Side-chain swaps in a minibinder for a bacterial transcriptional regulator

The starting design was a helical minibinder of 94 residues, set against a bacterial transcriptional regulatory protein (C terminal), possibly a single domain of it.

Target sequence: MGADDYITKPFAFAELIARVRSILRRASSEKSNIIKIADLELDTVKHIVKRGDRIIELTAREFALLEYLMRNKGRVLTRTMIAEHIWDYHFDTGSNIIDVYVRRLRKKVDEGFSKKLIHTVRGVGYVIKEG

Starting design: SFEKIKEKAKRMPPIGLAWNIIGYFDDFLLAAEEDPDFKLSEEYADLIDSLAEEIIKKLEKASKANGGKDKDIKDLIYLFKQLRKQFRKAYAAQ

Folding the sequences together gives this model.
């Protein structure tokens, strides 16, 4: 394998994610534990996410966020609830990091589908539901 | 606390730790993307470097136990080493 600068900023990170996910899917012999809402399925053991026939590739933060939403199907989760559940430390970015992660997740889960599952409740937070 | 996170990392299986570390890198990259003036604290930079060191050690141990036959593990070792190197350069330059 070549020793040249194989890693670049965003490309190398995406490759790292793909490699870890491949190992997770291959290494587990445990029974799957699947959470399902409509045609969206999340396998908590193998870290596989599907919407209909489409495999959805998520980062670790995106996966954690989606799982938290799905486990609370129909319940509006505030930014504070999401922050406290997903992060075990305070990461002071001076930015609205949760809204960015929700936007990324919504793009991957809902884009291209007529039924949107991830919803914004203005002034309150976010919810995943069928309708 | 960062020290609690480092201690937990020592006890984690390698692939679970690798996944968790991706989350910390994702946060850093997102913060830098959203705010061009974003700067890492020394404490957070130390956390990231310590976790990278830990995952590389765990993956090297797993690779040795497998007789070096798992290409995905070997590729992960390479990728984490490169990411650690680039992270240290970026932090030093900020």
């Amino acid at each position: 394998m070549g020793a040249d600068d194989y890693i670049t900023k965003p490309f190398a990170f995406a490759e790292l994610i793909a490699r870890v996910r491949s190992i997770l899917r291959r290494a587990s012999s445990e029974k799957s534990n699947i959470i399902k809402i409509a045609d969206l399925e999340l396998d908590t053991v193998k870290h596989i996410v599907k919407r209909g026939d489409r495999i959805i590739e998520l980062t670790a933060r995106e996966f954690a966020l989606l799982e938290y939403l799905m486990r609370n199907k129909g319940r509006v989760l505030t930014r504070t609830m999401i922050a406290e559940h997903i992060w075990d430390y305070h990461f002071d970015t001076g930015s609205n990091i949760i809204d960015v992660y929700v936007r990324r997740l919504r793009k991957k889960v809902d884009e291209g589908f007529s039924k949107k599952l991830i919803h914004t409740v203005r002034g309150v937070g976010y919810v995943i539901k069928e309708g | 606390s960062f020290e609690k996170i480092k201690e937990k990392a020592k006890r984690m299986p390698p692939i679970g730790l690798a996944w968790n570390i991706i989350g910390y890198f994702d946060d850093f990259l997102l913060a830098a993307e959203e705010d061009p003036d974003f700067k890492l604290s020394e404490e957070y930079a130390d956390l990231i470097d310590s976790l990278a060191e830990e995952i590389i050690k765990k993956l090297e141990k797993a690779s040795k136990a497998n007789g070096g036959k798992d290409k995905d593990i070997k590729d992960l070792i390479y990728l984490f080493k490169q990411l650690r190197k680039q992270f240290r350069k970026a932090y030093a330059a900020q």

The binder's second helix supplied most of the interface. Its Ala18, Trp19 and Ile22 lay on a hydrophobic stretch of target helix around Ile17 and Val20, while its Asp27 and Glu33 paired with target Arg61 and Arg104. Helix 4 ran beside the same hydrophobic stretch, and helices 1 and 3 met the target loop around Tyr89.

All structures and outcomes here were computed rather than measured, and real binding may differ. Each variant was made from the best design so far, called the parent sequence, and its swaps were kept only if it did better.

1. D26E lengthened a helix 2 aspartate that touched target Phe13 and Tyr101, hydrogen-bonded to Thr59 and formed a salt bridge with Arg104. For this variant, predicted binding persisted about unchanged, so the parent sequence stayed. The glutamate touched only target Thr59, suggesting that the aspartate's other contacts were worth little in this pose.

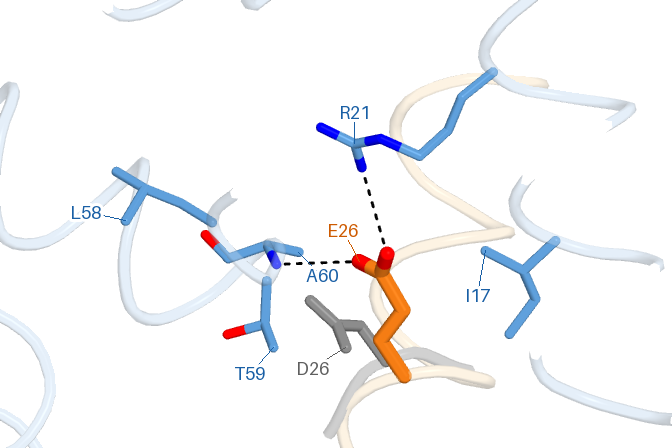
D26E, with the old binder laid onto the new pose, the old side chain gray, the new one orange, and target Ile17, Arg21, Thr59 and Ala60 blue. Throughout, dashed lines are the polar contacts of just the one model drawn; the text goes by what most predictions agree on, which may be fewer bonds.

2. I5Y and E34W put aromatic rings where binder Ile5, in helix 1, met target Asp88 and Tyr89, and binder Glu34, in helix 2, met target Val100. Following these swaps, the binder was predicted to bind less tightly. The tyrosine kept only target Asp88, while the tryptophan added target Asn96. Poorer packing against the loop may have contributed, but neither swap was tested alone.

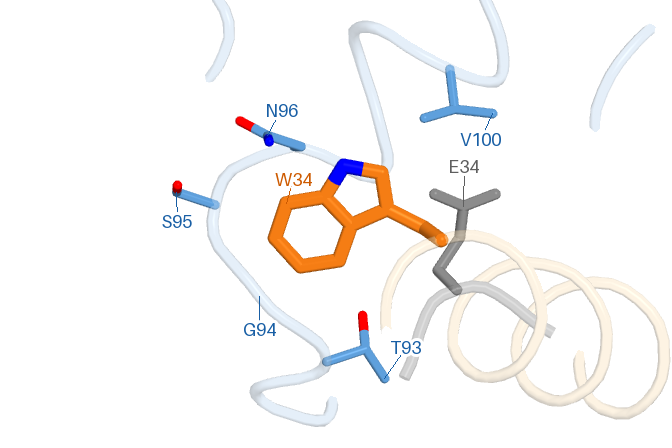
E34W beside target Thr93, Asn96 and Val100.

3. I22W enlarged a helix 2 residue nestled among target Phe13, Leu16, Ile17 and Val20. In the modelled complex, this variant bound less favorably than the parent sequence. The pose shifted, and the tryptophan left target Phe13 and Leu16 for Arg21 and Ala60. The ring was probably too bulky for the isoleucine's place.

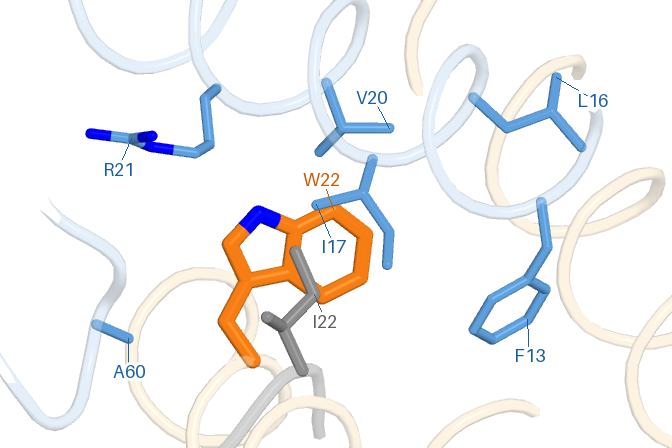
I22W among target Phe13, Leu16, Ile17, Val20, Arg21 and Ala60.

4. D72M removed a helix 4 charge that paired with target Arg19 and Arg26 and lay against Ile23. The variant's predicted affinity rose above that of the parent sequence, and D72M was carried forward. The methionine rested on target Ile23 and Ala27, and the pose shifted, bringing binder Ala18 onto target Leu24 and binder Trp19 onto target Arg21. A flexible nonpolar chain probably suited this patch better than a carboxylate, whose salt bridges must repay the cost of shedding water.

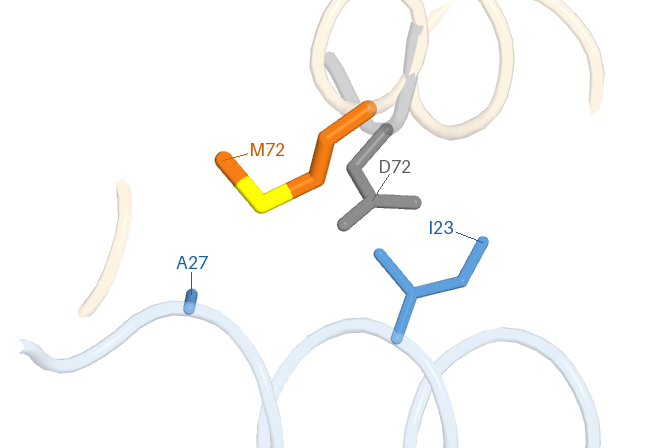
D72M beside target Ile23 and Ala27, with the old binder laid onto the new pose.

5. D27V, Y44W, M72Y and Q86W came together. Binder Asp27 had a salt bridge to target Arg61 and hydrogen bonds to Trp87 and Tyr101. The old tyrosine touched target Tyr89 and Phe91, the methionine Ile23 and Ala27, and the glutamine Phe13. Predicted binding deteriorated sharply. The three new rings kept those partners except target Ala27, but the valine offered only nonpolar contact. Losing the aspartate's polar bonds was a plausible cause, though not isolated here.

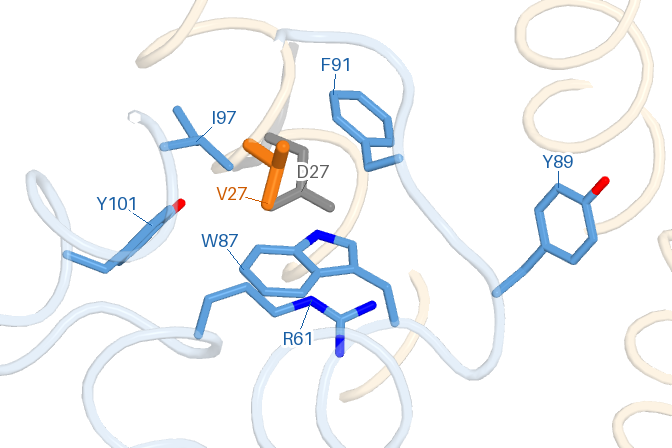
D27V with target Arg61, Trp87, Phe91 and Tyr101.

6. F25Y, L30H, L76K and F87I altered hydrophobic residues of helices 2 and 4. In that order, they had touched target Phe13 and Ile17; Ile97, Val100, Tyr101 and Arg104; Ile23 and Leu24; and Phe13. Following these swaps, the binder was expected to bind far less tightly. The histidine hydrogen-bonded to target Arg104 but lost Tyr101, the isoleucine only grazed target Phe13, and the other two kept their neighbors. Putting polar groups on nonpolar surfaces was probably costly.

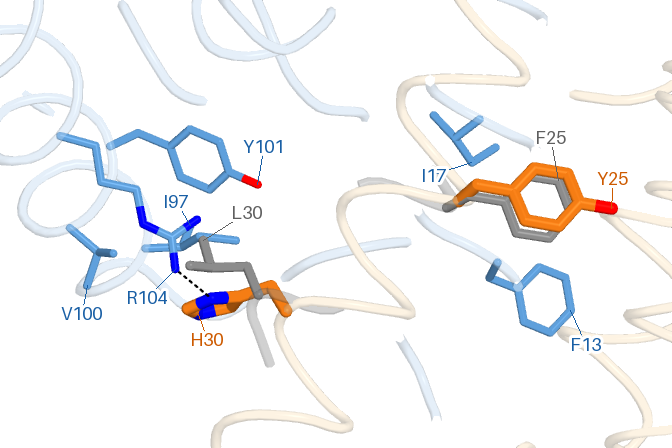
L30H and F25Y with target Phe13, Ile17, Ile97, Val100, Tyr101 and Arg104.

7. I22R, L29V, L83F and A90S fell in the same two helices. Binder Ile22 touched target Val20, Arg21 and Ala60, both leucines lay around target Phe13, and the alanine had no lasting contact. In simulations, this variant bound far less favorably than the parent sequence. No reliable pose emerged, so new contacts could not be read. Placing an arginine beside target Arg21 was one possible cause.

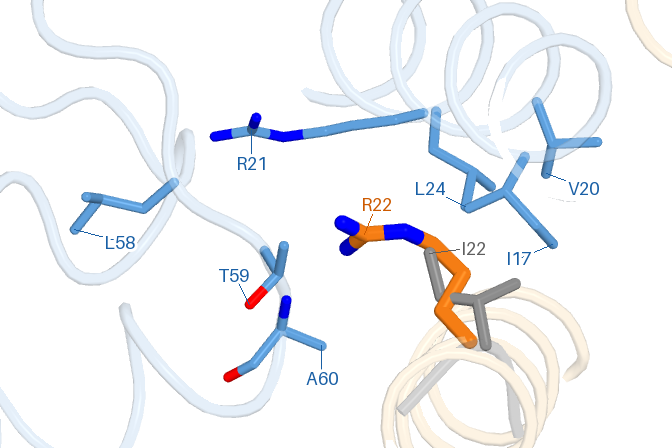
I22R with target Ile17, Val20, Arg21 and Ala60.

8. D27I alone replaced the helix 2 aspartate bonded to target Arg61, Trp87 and Tyr101. Predicted affinity sank far below that of the parent sequence. The isoleucine lay against target Arg61, Trp87 and Phe91 but could form neither a salt bridge nor side-chain hydrogen bonds. Despite its aromatic lining, this site apparently needed a polar partner, which also fitted the earlier valine result.

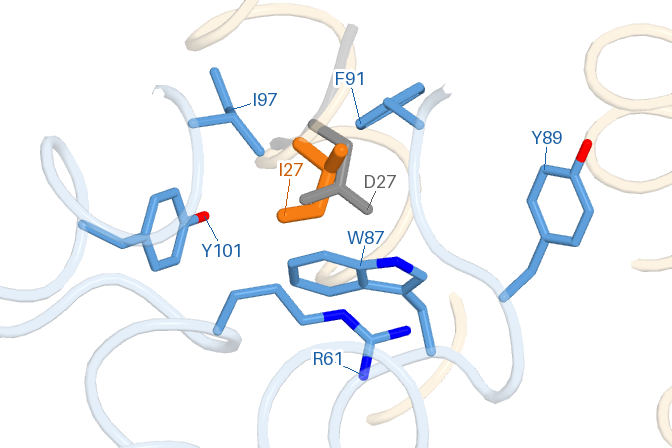
D27I with target Arg61, Trp87, Phe91 and Tyr101.

9. K8S, L30Y, Y44N and L83R changed one residue in each helix. The lysine had brushed target Asp88, binder Leu30 occupied the patch around target Val100, the tyrosine met target Tyr89 and Phe91, and binder Leu83 met target Phe13 and Leu16. Computed binding deteriorated greatly, and the binder could not be placed with confidence. A charge at hydrophobic binder position 83 may have hurt, but there were no contacts to support this.

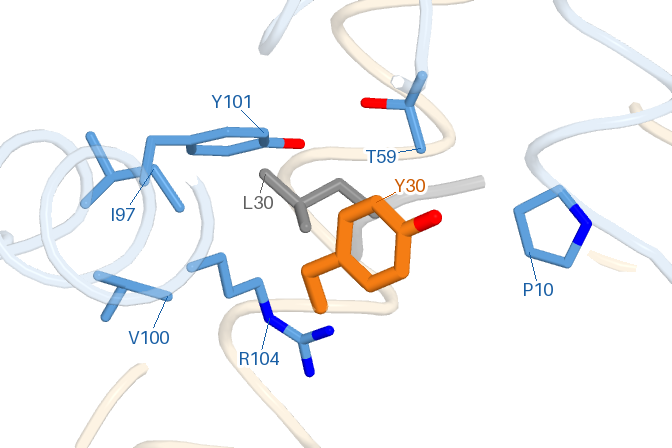
L30Y with target Ile97, Val100, Tyr101 and Arg104.

10. S1E and G23L changed the binder's first residue, which had no steady partner, and a helix 2 glycine with a backbone hydrogen bond to target Arg61. Following these swaps, the binder was predicted to hold the target less tightly. The glutamate stayed free, while the leucine pressed against target Ala60 and Arg61 without that bond. Crowding at this close approach was a possible reason.

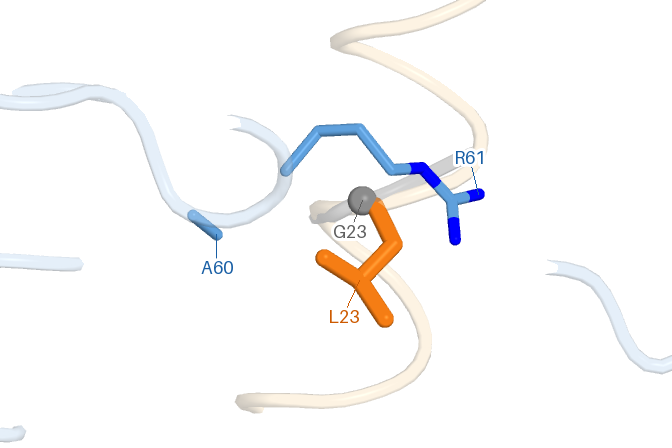
G23L beside target Ala60 and Arg61.

11. D26E returned with F38L. Binder Asp26 now touched target Thr59 and hydrogen-bonded to the backbone of Ala60, while binder Phe38, in a loop, touched target Thr93. The modelled complex was less favorable than that of the parent sequence. The glutamate kept the aspartate's contacts, adding target Ile17 and a salt bridge to Arg21, but the leucine lost touch with the target. That loss may have outweighed the gain.

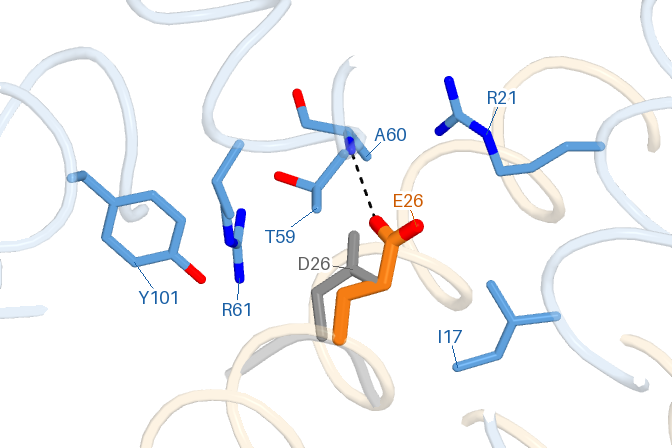
D26E with target Ile17, Arg21, Thr59 and Ala60.

12. N20D and D26E changed a helix 2 asparagine with no regular target contact and the same aspartate beside target Thr59 and Ala60. Expected affinity fell below that of the parent sequence. The glutamate again paired with target Arg21, and binder Asp20 found no partner. Some contacts elsewhere dropped away, including binder Ile22 with target Ala60, but the contacts gave no clear explanation.

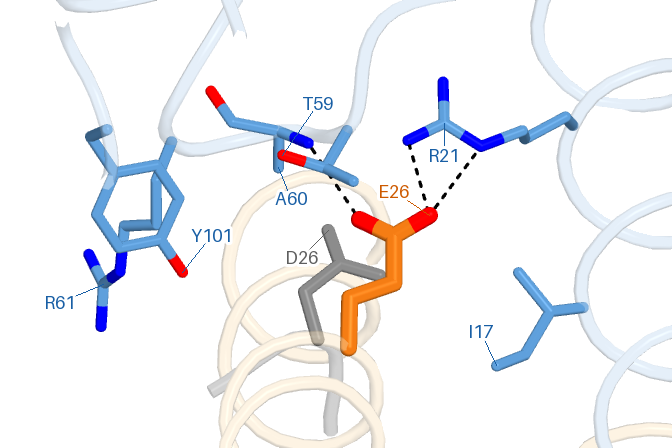
D26E near target Arg21, Thr59, Ala60 and Arg61.

13. D26E and L30F combined that swap beside target Thr59 and Ala60 with a larger residue against target Ile97, Val100, Tyr101 and Arg104. Predicted binding improved, and both swaps were carried forward. The glutamate bridged to target Arg21, and the phenylalanine kept the leucine's partners while reaching target Phe91. Since D26E had brought no gain in other company, fuller packing by the ring was a likely contributor, although L30F was never tested alone.

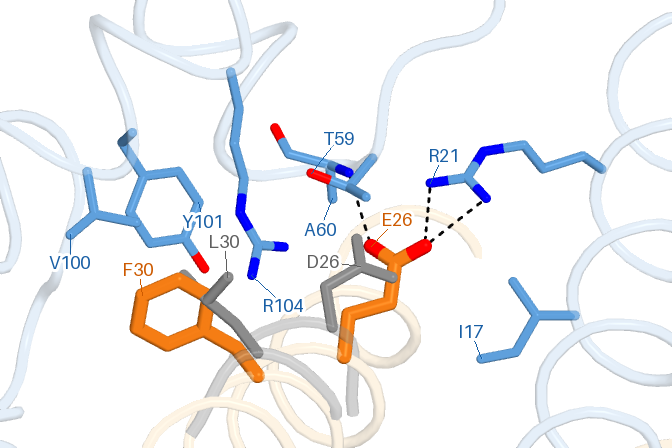
L30F and D26E with target Arg21, Thr59, Val100, Tyr101 and Arg104.

14. E33A and A90K replaced a helix 2 glutamate paired with target Arg104 and a helix 4 alanine that scarcely reached target Tyr6. Following these swaps, the binder was predicted to bind much less tightly. Binder Ala33 made no stable contact, and the lysine only skimmed target Phe13. The lost salt bridge was the simplest explanation, though the added positive charge could also have mattered.

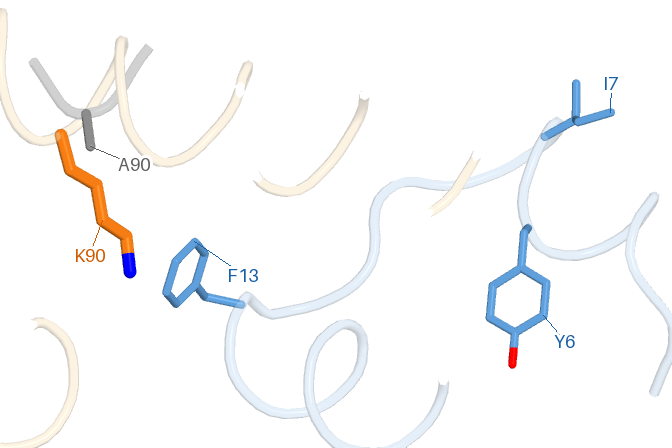
A90K with target Tyr6, Ile7 and Phe13.

15. E26Q, L79I, F80K and K89R came next. The glutamate had paired with target Arg21. In helix 4, the leucine touched target Arg19 and Val20, the phenylalanine Val20, and the lysine Tyr6. In simulations, the variant bound far less favorably than the parent sequence, and its placement was uncertain. Removing a salt bridge and putting lysine at a nonpolar contact were both plausible causes.

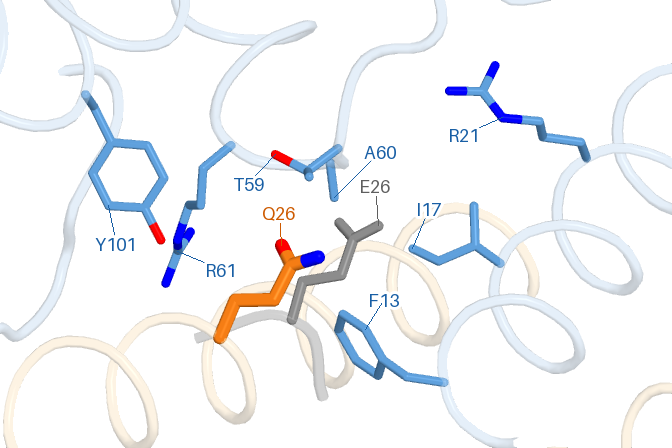
E26Q with target Ile17, Arg21, Thr59 and Ala60.

16. I15R put a charge early in helix 2, where isoleucine lay on target Leu24. Predicted affinity dropped below that of the parent sequence. The arginine hydrogen-bonded to the backbone of target Val45 instead, and binder Phe30 and Ala31 lost target Phe91. The new bond apparently did not repay the lost hydrophobic packing.

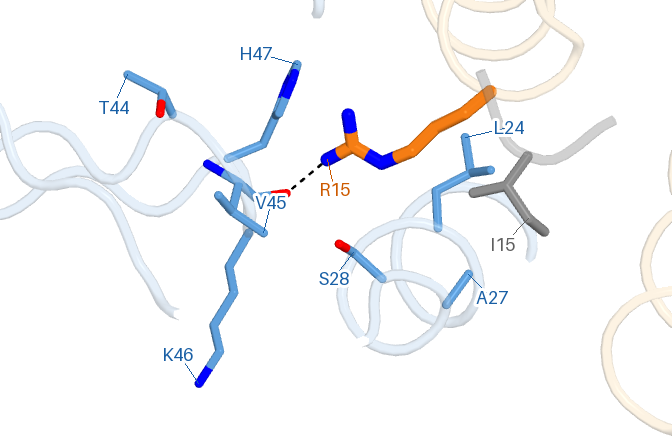
I15R with target Leu24, Val45, Lys46 and His47.

17. L29D, E34M, Q86M and Y91V were made together. Binder Leu29 and Gln86 touched target Phe13, binder Glu34 paired with target Arg104, and the tyrosine had no steady contact. Predicted binding improved, and all four swaps were kept. Binder Met86 spread across target Ala12, Phe13 and Leu16, and the aspartate stayed against Phe13. Binder Met34 only brushed target Val100 and Arg104, and the valine remained free. Broader nonpolar packing by helix 4 may have helped, but no single swap could be credited.

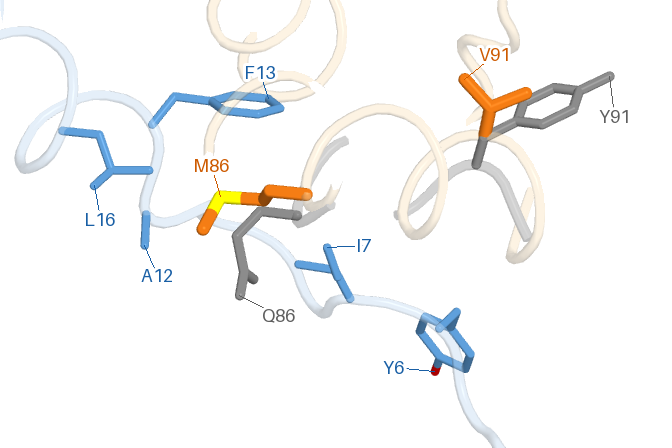
Q86M and Y91V with target Tyr6, Ile7, Ala12, Phe13 and Leu16.

That variant was the best overall, carrying D26E, L29D, L30F, E34M, D72M, Q86M and Y91V. It was predicted to bind far better than the start, with a confidently modelled interface.

Final design: SFEKIKEKAKRMPPIGLAWNIIGYFEDFDFAAEMDPDFKLSEEYADLIDSLAEEIIKKLEKASKANGGKDKMIKDLIYLFKQLRKMFRKAVAAQ

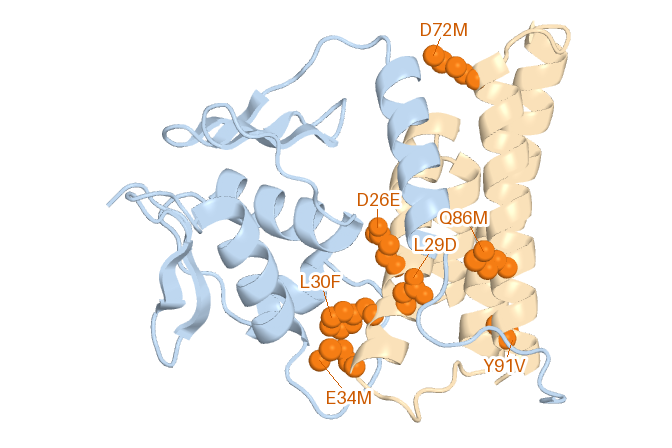
The whole final complex, with the target pale blue, the binder pale orange and side chains that differ from the start as orange spheres.

The predictions favored a broad nonpolar face against the target helix from Phe13 to Ala27. Binder Ile15, Trp19, Ile22 and Phe25 supplied it from helix 2, and Met72, Leu76, Leu79, Phe80, Leu83 and Met86 from helix 4. Single swaps supported isoleucine at binder positions 15 and 22 and methionine at 72. On the patch around target Val100 and Tyr101, the favored designs placed binder Phe30.

They also favored acidic side chains facing three target arginines: binder Asp27 with target Arg61, binder Glu26 with target Arg21, and binder Glu33 with target Arg104. The evidence was clearest for binder Asp27, while support for the other two came from combined swaps. Not every salt bridge was worth keeping, as D72M showed.

In the binder, the predictions argued against a branched nonpolar residue at position 27, tryptophan at 22 and arginine at 15. Less certainly, because other swaps came along, they disfavored bulk at 23, a smaller residue at 38, and positive charges on the nonpolar face at 22, 76, 80 or 83.